User: A tyrosine on one helix of the Abi-like protein from Haemophilus ducreyi lies amid the site where this 63-residue minibinder is modelled.

Target: MYLWNIQISSAFLEVISLYEVTLRNTLVKALEPNYRQYSILNDNFIRALRHETREALIVAVNKVSLNSHKYSAVRGAHGMIQPLKIDPRDVPVGKVVAELNFVFWENMLSKTHSSRWKAHYKEAFPNLVVEPNIGIECQIARIHQITGKVRELRNRICHHEPIFDENKINLSELYTQIKEVLNYISRLDKYTK

Starting binder: MSDEDEDEDETEEEIERRLERQLAQIDELLRAGDLSPRFRRVLRDGRRALRRELARARRRRNA

Modelled complex:
């Protein structure tokens, strides 16, 4: 692998990391109005997750549990997930947020999960102007698609794959799209020199 | 390579076209704007390196 490719890939990884942290933090804000305290540890939030996403959250919870408690999703009568009653003194929310991988936050943008917070989209995307004939659902779906491309580029870089391959990823388009989404969250141009 | 058979390795013509595509992608990124000074410098250095490789490939094909 040539030095120039490594250096450009490293520079892209910095932009991707900014995107990942910014998106994670802003999605936590969108969950606050419905789930108040402990956001992703709220039993109603956990109950609403799809199975695979809920299991990933529980794995993260159990990994950071201070008392090595093993929480699990158990279905009670009527097939509903029973409350896990996660103790915030045992499971710090900030550590769970940090433990969750990027795919978890990408999944929060899916149609199924975004339906649970889209009424509060301004908490996550204060600069997003919703076009009347498009609607918030389509705009969230676009952000979801862009986020998937970001994950794909990150994976190529981490696997030491060439990134300059137009058959795989259009880099200039994706860079523009990353900035578009970041601008929905905050005005990025006030931080560039 | 010959225009009759496909080779396992890239031909000199295929190398030249790949380098041209990669250079075009770097040029598009440089035009996107709002690049940090560091990111812009890294892209310009990569463009310079690719231009040298393209020149070498063109000389080999014409030799």
């Amino acid at each position: 692998m040539y030095l120039w490719n490594i250096q450009i890939s490293s520079a892209f990884l910095e932009v991707i990391s900014l995107y990942e942290v910014t998106l994670r933090n802003t999605l936590v804000k969108a969950l606050e109005p419905n789930y108040r305290q402990y956001s992703i540890l709220n039993d109603n939030f956990i109950r609403a997750l799809r199975h695979e996403t809920r299991e990933a959250l529980i794995v993260a919870v159990n990994k950071v549990s201070l008392n090595s408690h093993k929480y699990s999703a158990v279905r009670g009568a009527h097939g509903m997930i029973q409350p896990l009653k996660i103790d915030p003194r045992d499971v710090p929310v900030g550590k769970v947020v940090a433990e969750l991988n990027f795919v978890f936050w990408e999944n929060m943008l899916s149609k199924t999960h975004s339906s649970r917070w889209k009424a509060h989209y301004k908490e996550a995307f204060p600069n997003l102007v919703v076009e009347p004939n498009i609607g918030i659902e389509c705009q969230i779906a676009r952000i979801h698609q862009i986020t998937g491309k970001v994950r794909e580029l990150r994976n190529r870089i981490c696997h030491h794959e060439p990134i300059f391959d137009e058959n795989k990823i259009n880099l200039s388009e994706l860079y523009t799209q990353i900035k578009e989404v970041l601008n929905y969250i905050s005005r990025l141009d006030k931080y560039t020199k | 390579m010959s225009d009759e058979d496909e080779d396992e390795d890239e031909t000199e013509e295929e190398i030249e076209r790949r380098l041209e595509r990669q250079l075009a992608q770097i040029d598009e990124l440089l035009r996107a704007g709002d690049l940090s000074p560091r990111f812009r410098r890294v892209l310009r250095d990569g463009r310079r390196a690719l231009r040298r490789e393209l020149a070498r490939a063109r000389r080999r094909r014409n030799a």

How do they meet?

Model: All structures and outcomes here come from computation, not measurement. That tyrosine, target Y175, meets the loop joining the binder's two helices. Helix 1 lies against target F164, E166 and S172, while helix 2 runs along target W4, I8, A11 and F12. The starting design is our first baseline.

User: What happens with A32F and L43W? Loop residue A32 grazes target Y175 and T176, and L43 in helix 2 rests on I8.

Model: This mutant ranks far worse. F32 presses on Y175 and T176, and W43 reaches target W4, I8, F12, F164 and L171. But the binder shifts, losing D34's backbone hydrogen bond to Y175. The added bulk probably displaces it.

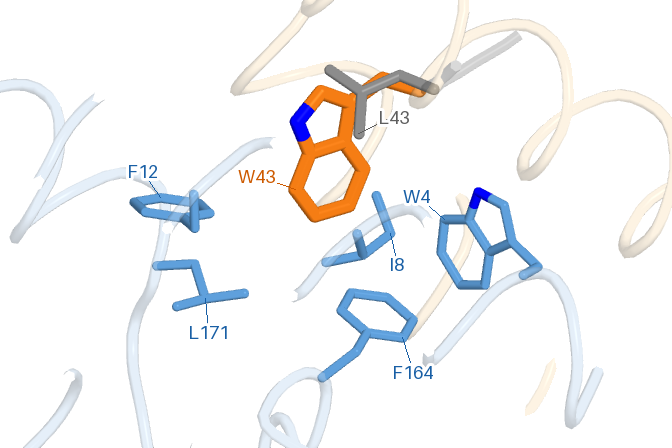
L43W beside target W4, I8, F12, F164 and L171, with the old side chain gray, the new one orange and the target's residues blue. Here and below, any dashes link polar atoms that lie close in one sampled model; the discussion ignores those that don't recur across predictions.

User: And S2G with F39L? S2 has no lasting target contact; F39 in helix 2 sits against target A11, F12, V15 and Y175.

Model: The pair underperforms in silico. G2 stays clear of the target, and L39 keeps its predecessor's partners except V15. Leucine may fill this hydrophobic patch less completely.

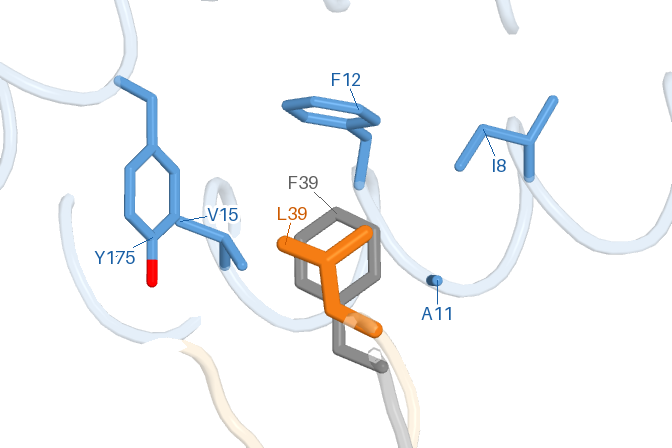
F39L with target I8, A11, F12, V15 and Y175.

User: What about D34W with F39L? D34, in the loop, forms a salt bridge with target K179 and a backbone hydrogen bond to Y175.

Model: It comes out ahead in the prediction and becomes the baseline. W34 keeps the backbone bond, lies against target L18, Y175, K179, L182, L188 and Y191, and hydrogen-bonds to L188's backbone. L39 again misses V15. Burying a large ring plausibly outweighs the lost salt bridge, though neither change is tested alone.

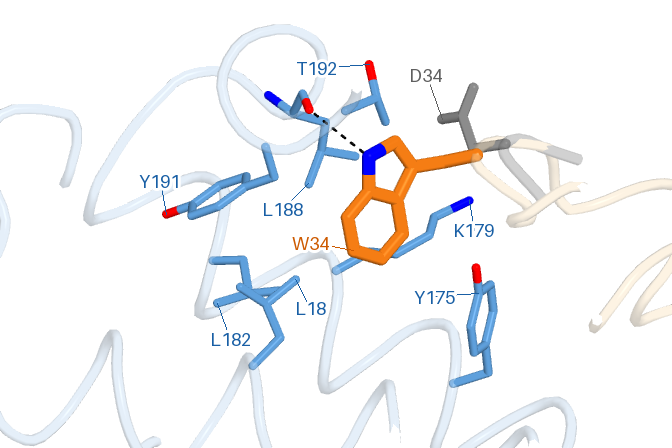
D34W with target L18, Y175, K179, L182, L188, Y191 and T192.

User: How do L50Q and E53Q fare? Both are in helix 2, where L50 now leans on target M1 and E53 brushes it.

Model: They rank about level, so the baseline stays. Q50 only skims target W4, and Q53 skims M1. This edge of the interface seems to matter little.

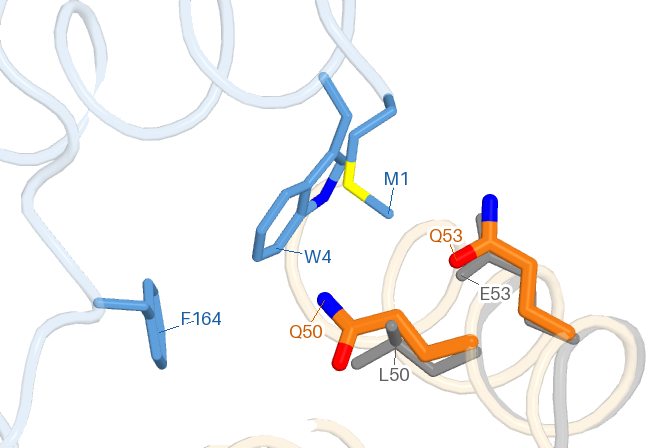
L50Q and E53Q with target M1, W4 and F164.

User: Take E28R, L35F and A49H. E28 in helix 1 hydrogen-bonds to target S172, loop residue L35 touches Y175, and A49 in helix 2 grazes M1.

Model: The mutant is inferior by the score. R28 retains the hydrogen bond, F35 adds target V15 and T192, and H49 settles against M1. These contacts do not explain the decline.

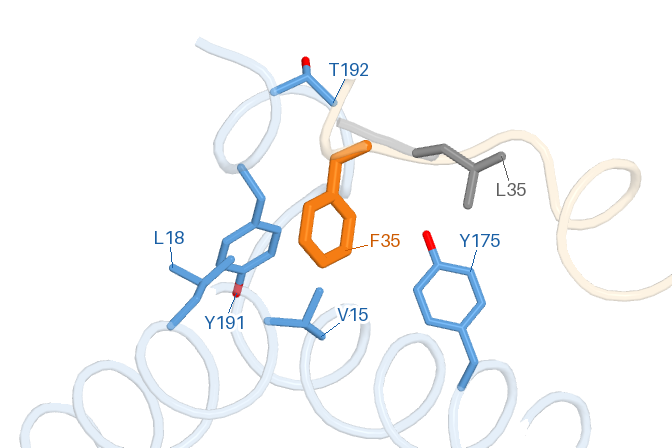
L35F with target V15, L18, Y175, Y191 and T192.

User: What of E28H with G46A? E28 has that bond to target S172, and G46 in helix 2 just reaches W4.

Model: It falls far behind in the prediction, with no reliable placement on the target. Even a methyl group at 46 might crowd W4, or histidine may be a poor partner for S172.

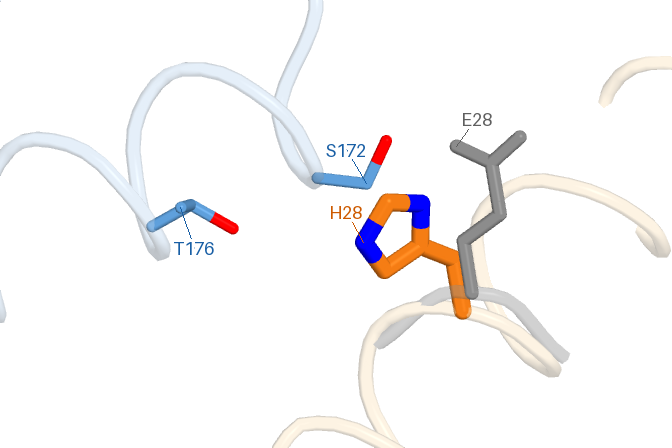
E28H with target S172 and T176.

User: Consider Q25D, L29F and E53D. In helix 1, Q25 touches target F164 and L171 and hydrogen-bonds to N170, while L29 contacts L171, S172 and Y175. E53 brushes M1.

Model: Together they rank far worse. D25 keeps only F164, F29 adds target F12, and D53 still brushes M1. Binder W34 also loses L18 and L182. Aspartate seems too short to reach N170, and the ring at 29 may nudge the loop aside.

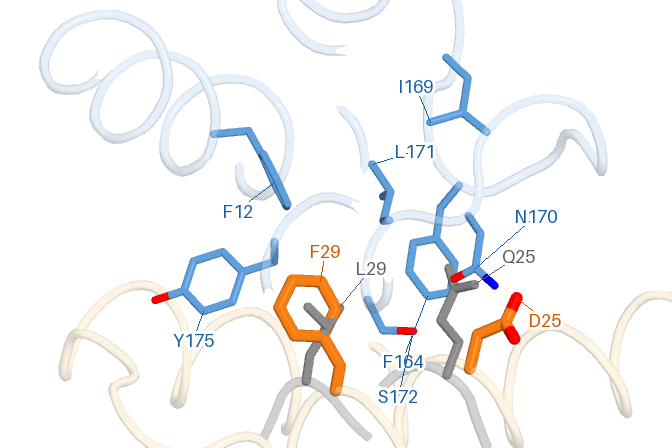
L29F and Q25D with target F12, F164, I169, N170, L171, S172 and Y175.

User: And R21H with R38Q? R21 in helix 1 makes a salt bridge to target E166. R38 in helix 2 makes one to E14 and hydrogen-bonds to S10.

Model: This mutant underperforms in silico. H21 hydrogen-bonds to E166, but Q38 hardly reaches S10, A11 or E14. Both salt bridges are gone, suggesting that these glutamates prefer long, positive partners.

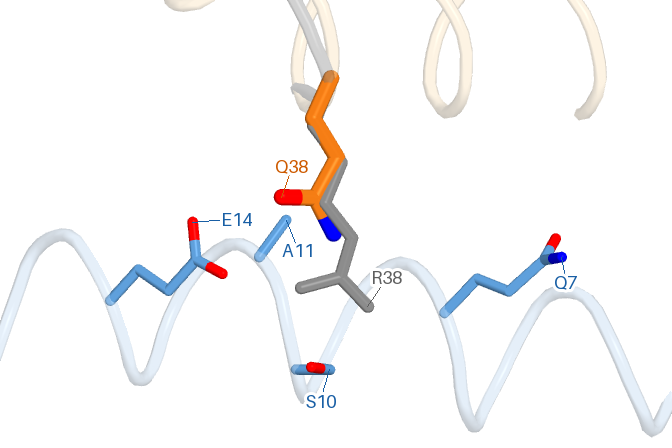
R38Q with target Q7, S10, A11 and E14.

User: What do V42A and D45Y do in helix 2? V42 touches target W4, Q7 and I8, with a backbone hydrogen bond to W4; D45 has no consistent partner.

Model: The prediction is essentially a tie, and the baseline stands. A42 keeps Q7 and I8 but gives up W4, while Y45 lies on target L3, W4 and Q7. Gain and loss may cancel, or both may be minor.

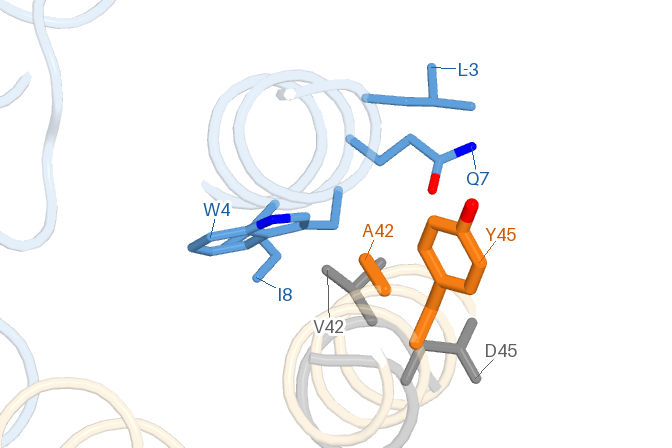
V42A and D45Y with target L3, W4, Q7 and I8.

User: How about R21Y and L43Y? R21 pairs with target E166, and L43 rests on I8.

Model: It is far inferior by the score, and its position on the target is uncertain. Tyrosine cannot form the salt bridge, and a ring at 43 may fit badly, as with L43W.

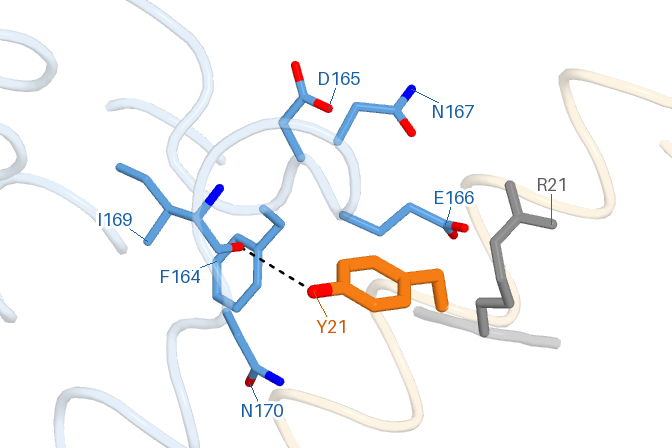
R21Y with target F164, D165, E166, N167, I169 and N170.

User: Suppose L43S, D45N and G46R go together. L43 contacts target I8, D45 has no regular partner, and G46 grazes W4.

Model: The mutant ranks far worse, with no trustworthy bound arrangement. Serine probably leaves I8 poorly covered, and arginine may lack room beside W4.

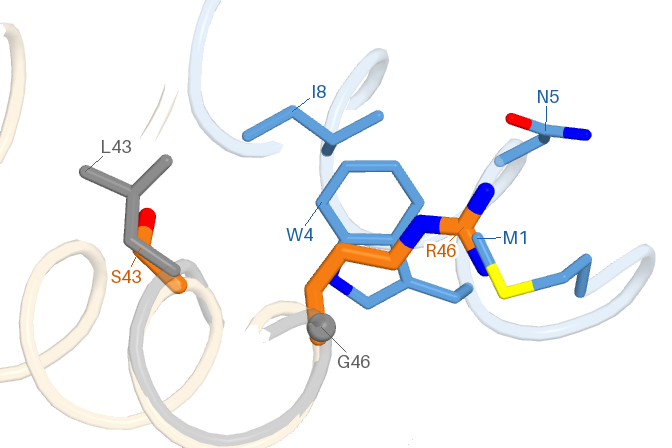
L43S and G46R overlaid on the baseline's pose, with target M1, W4, N5 and I8.

User: What about Q22N and Q25S in helix 1? Both glutamines lie against target F164, and Q25 also reaches L171 and N170.

Model: They come out behind in the prediction. N22 scarcely meets F164, while S25 keeps F164 but loses L171 and the hydrogen bond to N170. As with Q25D, shorter side chains appear to lack the reach.

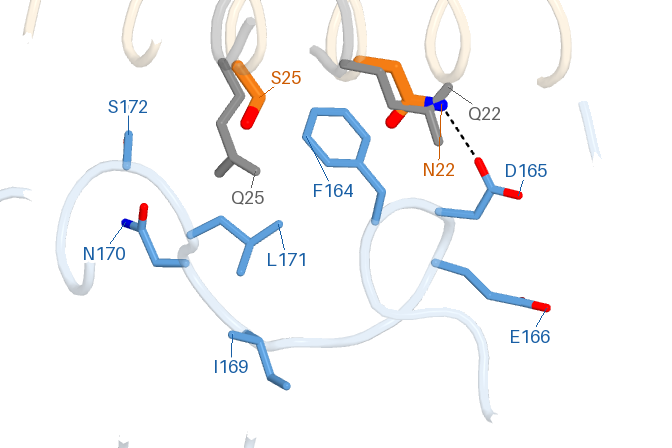
Q25S and Q22N with target F164, D165, E166, I169, N170, L171 and S172.

User: And L29T, G33Y and R38L? L29 contacts target L171, S172 and Y175, loop residue G33 skims Y175 and K179, and R38 engages S10 and E14.

Model: This one underperforms badly in silico and finds no dependable pose. Threonine offers less hydrophobic surface, tyrosine could strain a turn built around glycine, and leucine cannot pair with E14. Any of these might be responsible.

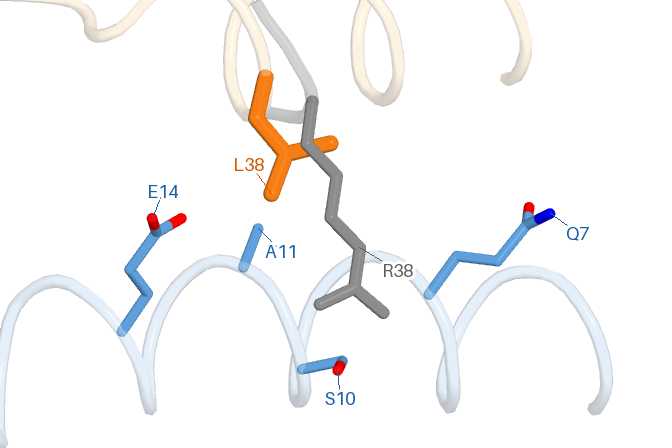
R38L with target Q7, S10, A11 and E14.

User: What happens with E28A and W34T? E28 bonds to target S172, and W34 spans the patch around Y175, K179 and L188.

Model: The pair ranks worse. A28 only grazes S172, and T34 only grazes Y175, although binder G33 and L35 gain backbone hydrogen bonds to K179 and Y175 respectively. Those apparently cannot replace the lost ring and S172 bond.

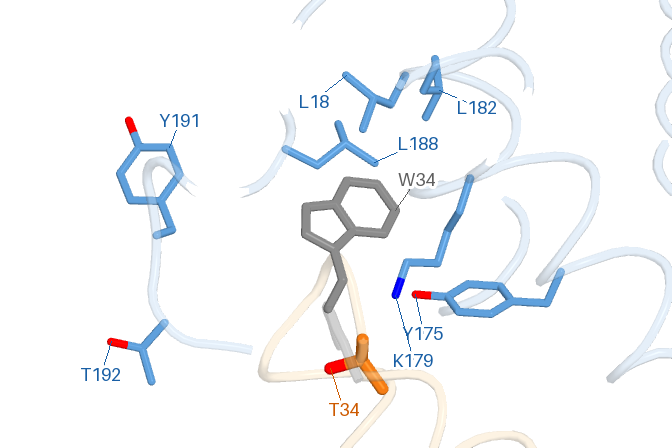
W34T with target L18, Y175, K179, L182, L188, Y191 and T192.

User: Take L39M, G46R and E53Q. L39 sits against target A11, F12 and Y175, G46 brushes W4, and E53 brushes M1.

Model: By the score it is much inferior, and no convincing complex emerges. E53Q appeared earlier without evident harm. Every mutant replacing G46 loses its pose, which suggests crowding there, but L39M may contribute.

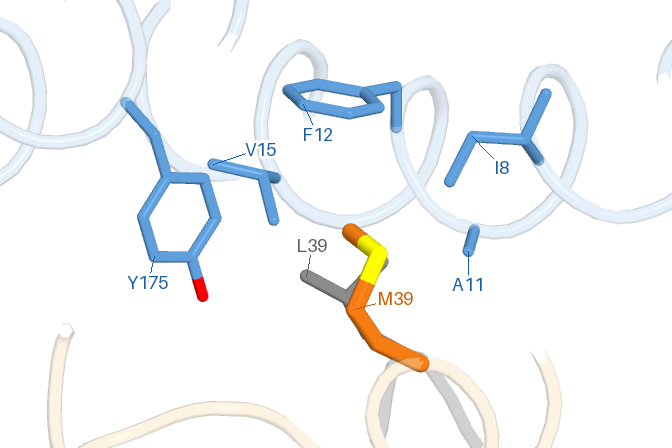
L39M with target I8, A11, F12, V15 and Y175.

User: How do E28L, L39A and L43A fare? E28 bonds to target S172, while the two leucines cover I8, A11, F12 and Y175 between them.

Model: They land far behind in the prediction, without a well-defined pose. The two alanines probably hollow out helix 2's hydrophobic face, and leucine's side chain cannot hydrogen-bond to S172.

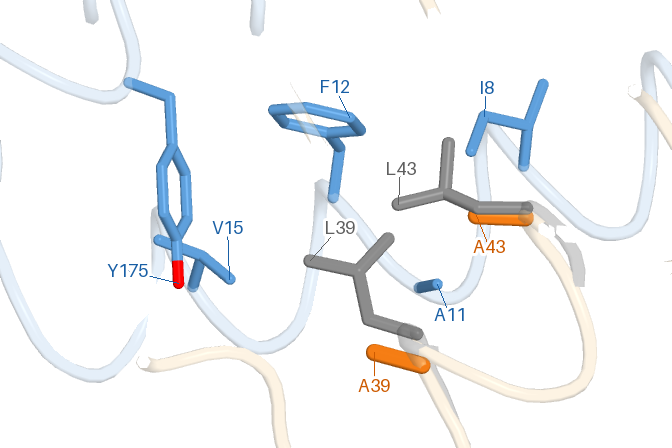
L39A and L43A overlaid on the baseline's pose, with target I8, A11, F12, V15 and Y175.

User: And A32I, S36T and V42A? In the loop, A32 touches target Y175 and its backbone bonds to K179, while S36 has no stable contact. V42 meets W4, Q7 and I8.

Model: This mutant outperforms the baseline in silico and replaces it. I32 lies on S172 and Y175 without the K179 bond, T36 makes a backbone hydrogen bond to Y175, and A42 keeps Q7 and I8. A snugger loop around the tyrosine may explain the gain, but no change is isolated.

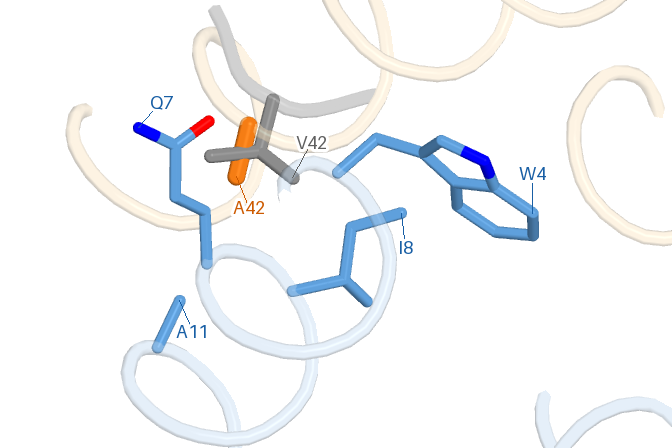
V42A with target W4, Q7, I8 and A11.

User: Which design is best overall?

Model: That one, carrying A32I, D34W, S36T, F39L and V42A. It ranks far better than the start, and its interface is predicted with confidence, though real binding is unknown.

Final binder: MSDEDEDEDETEEEIERRLERQLAQIDELLRIGWLTPRLRRALRDGRRALRRELARARRRRNA

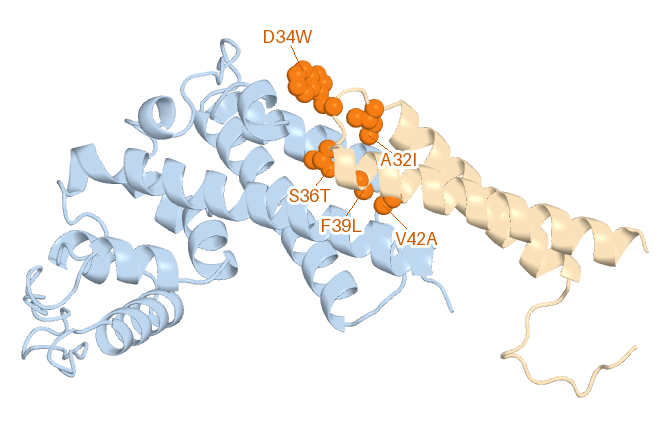
The final complex, target pale blue and binder pale orange, with side chains that differ from the start shown as orange spheres.

User: What does this target want from a binder?

Model: The predictions favor a loop that wraps target Y175, with isoleucine at binder position 32, backbone hydrogen bonds from 34 and 36, and tryptophan at 34 reaching toward target K179 and L188. They favor medium-sized hydrophobic side chains, here leucines, at 29, 39 and 43, covering target I8, A11, F12 and L171.

Around that core they favor arginine at 21 for target E166, arginine at 38 near S10 and E14, glutamine at 25 against F164, and glutamate at 28 for S172. Positions 42, 45, 50 and 53 look more forgiving.

Because the changes come in groups, the cautions are inferences: avoid rings or very small residues at 43, anything larger than glycine at 46, shorter side chains at 25, and removing the arginines' charge.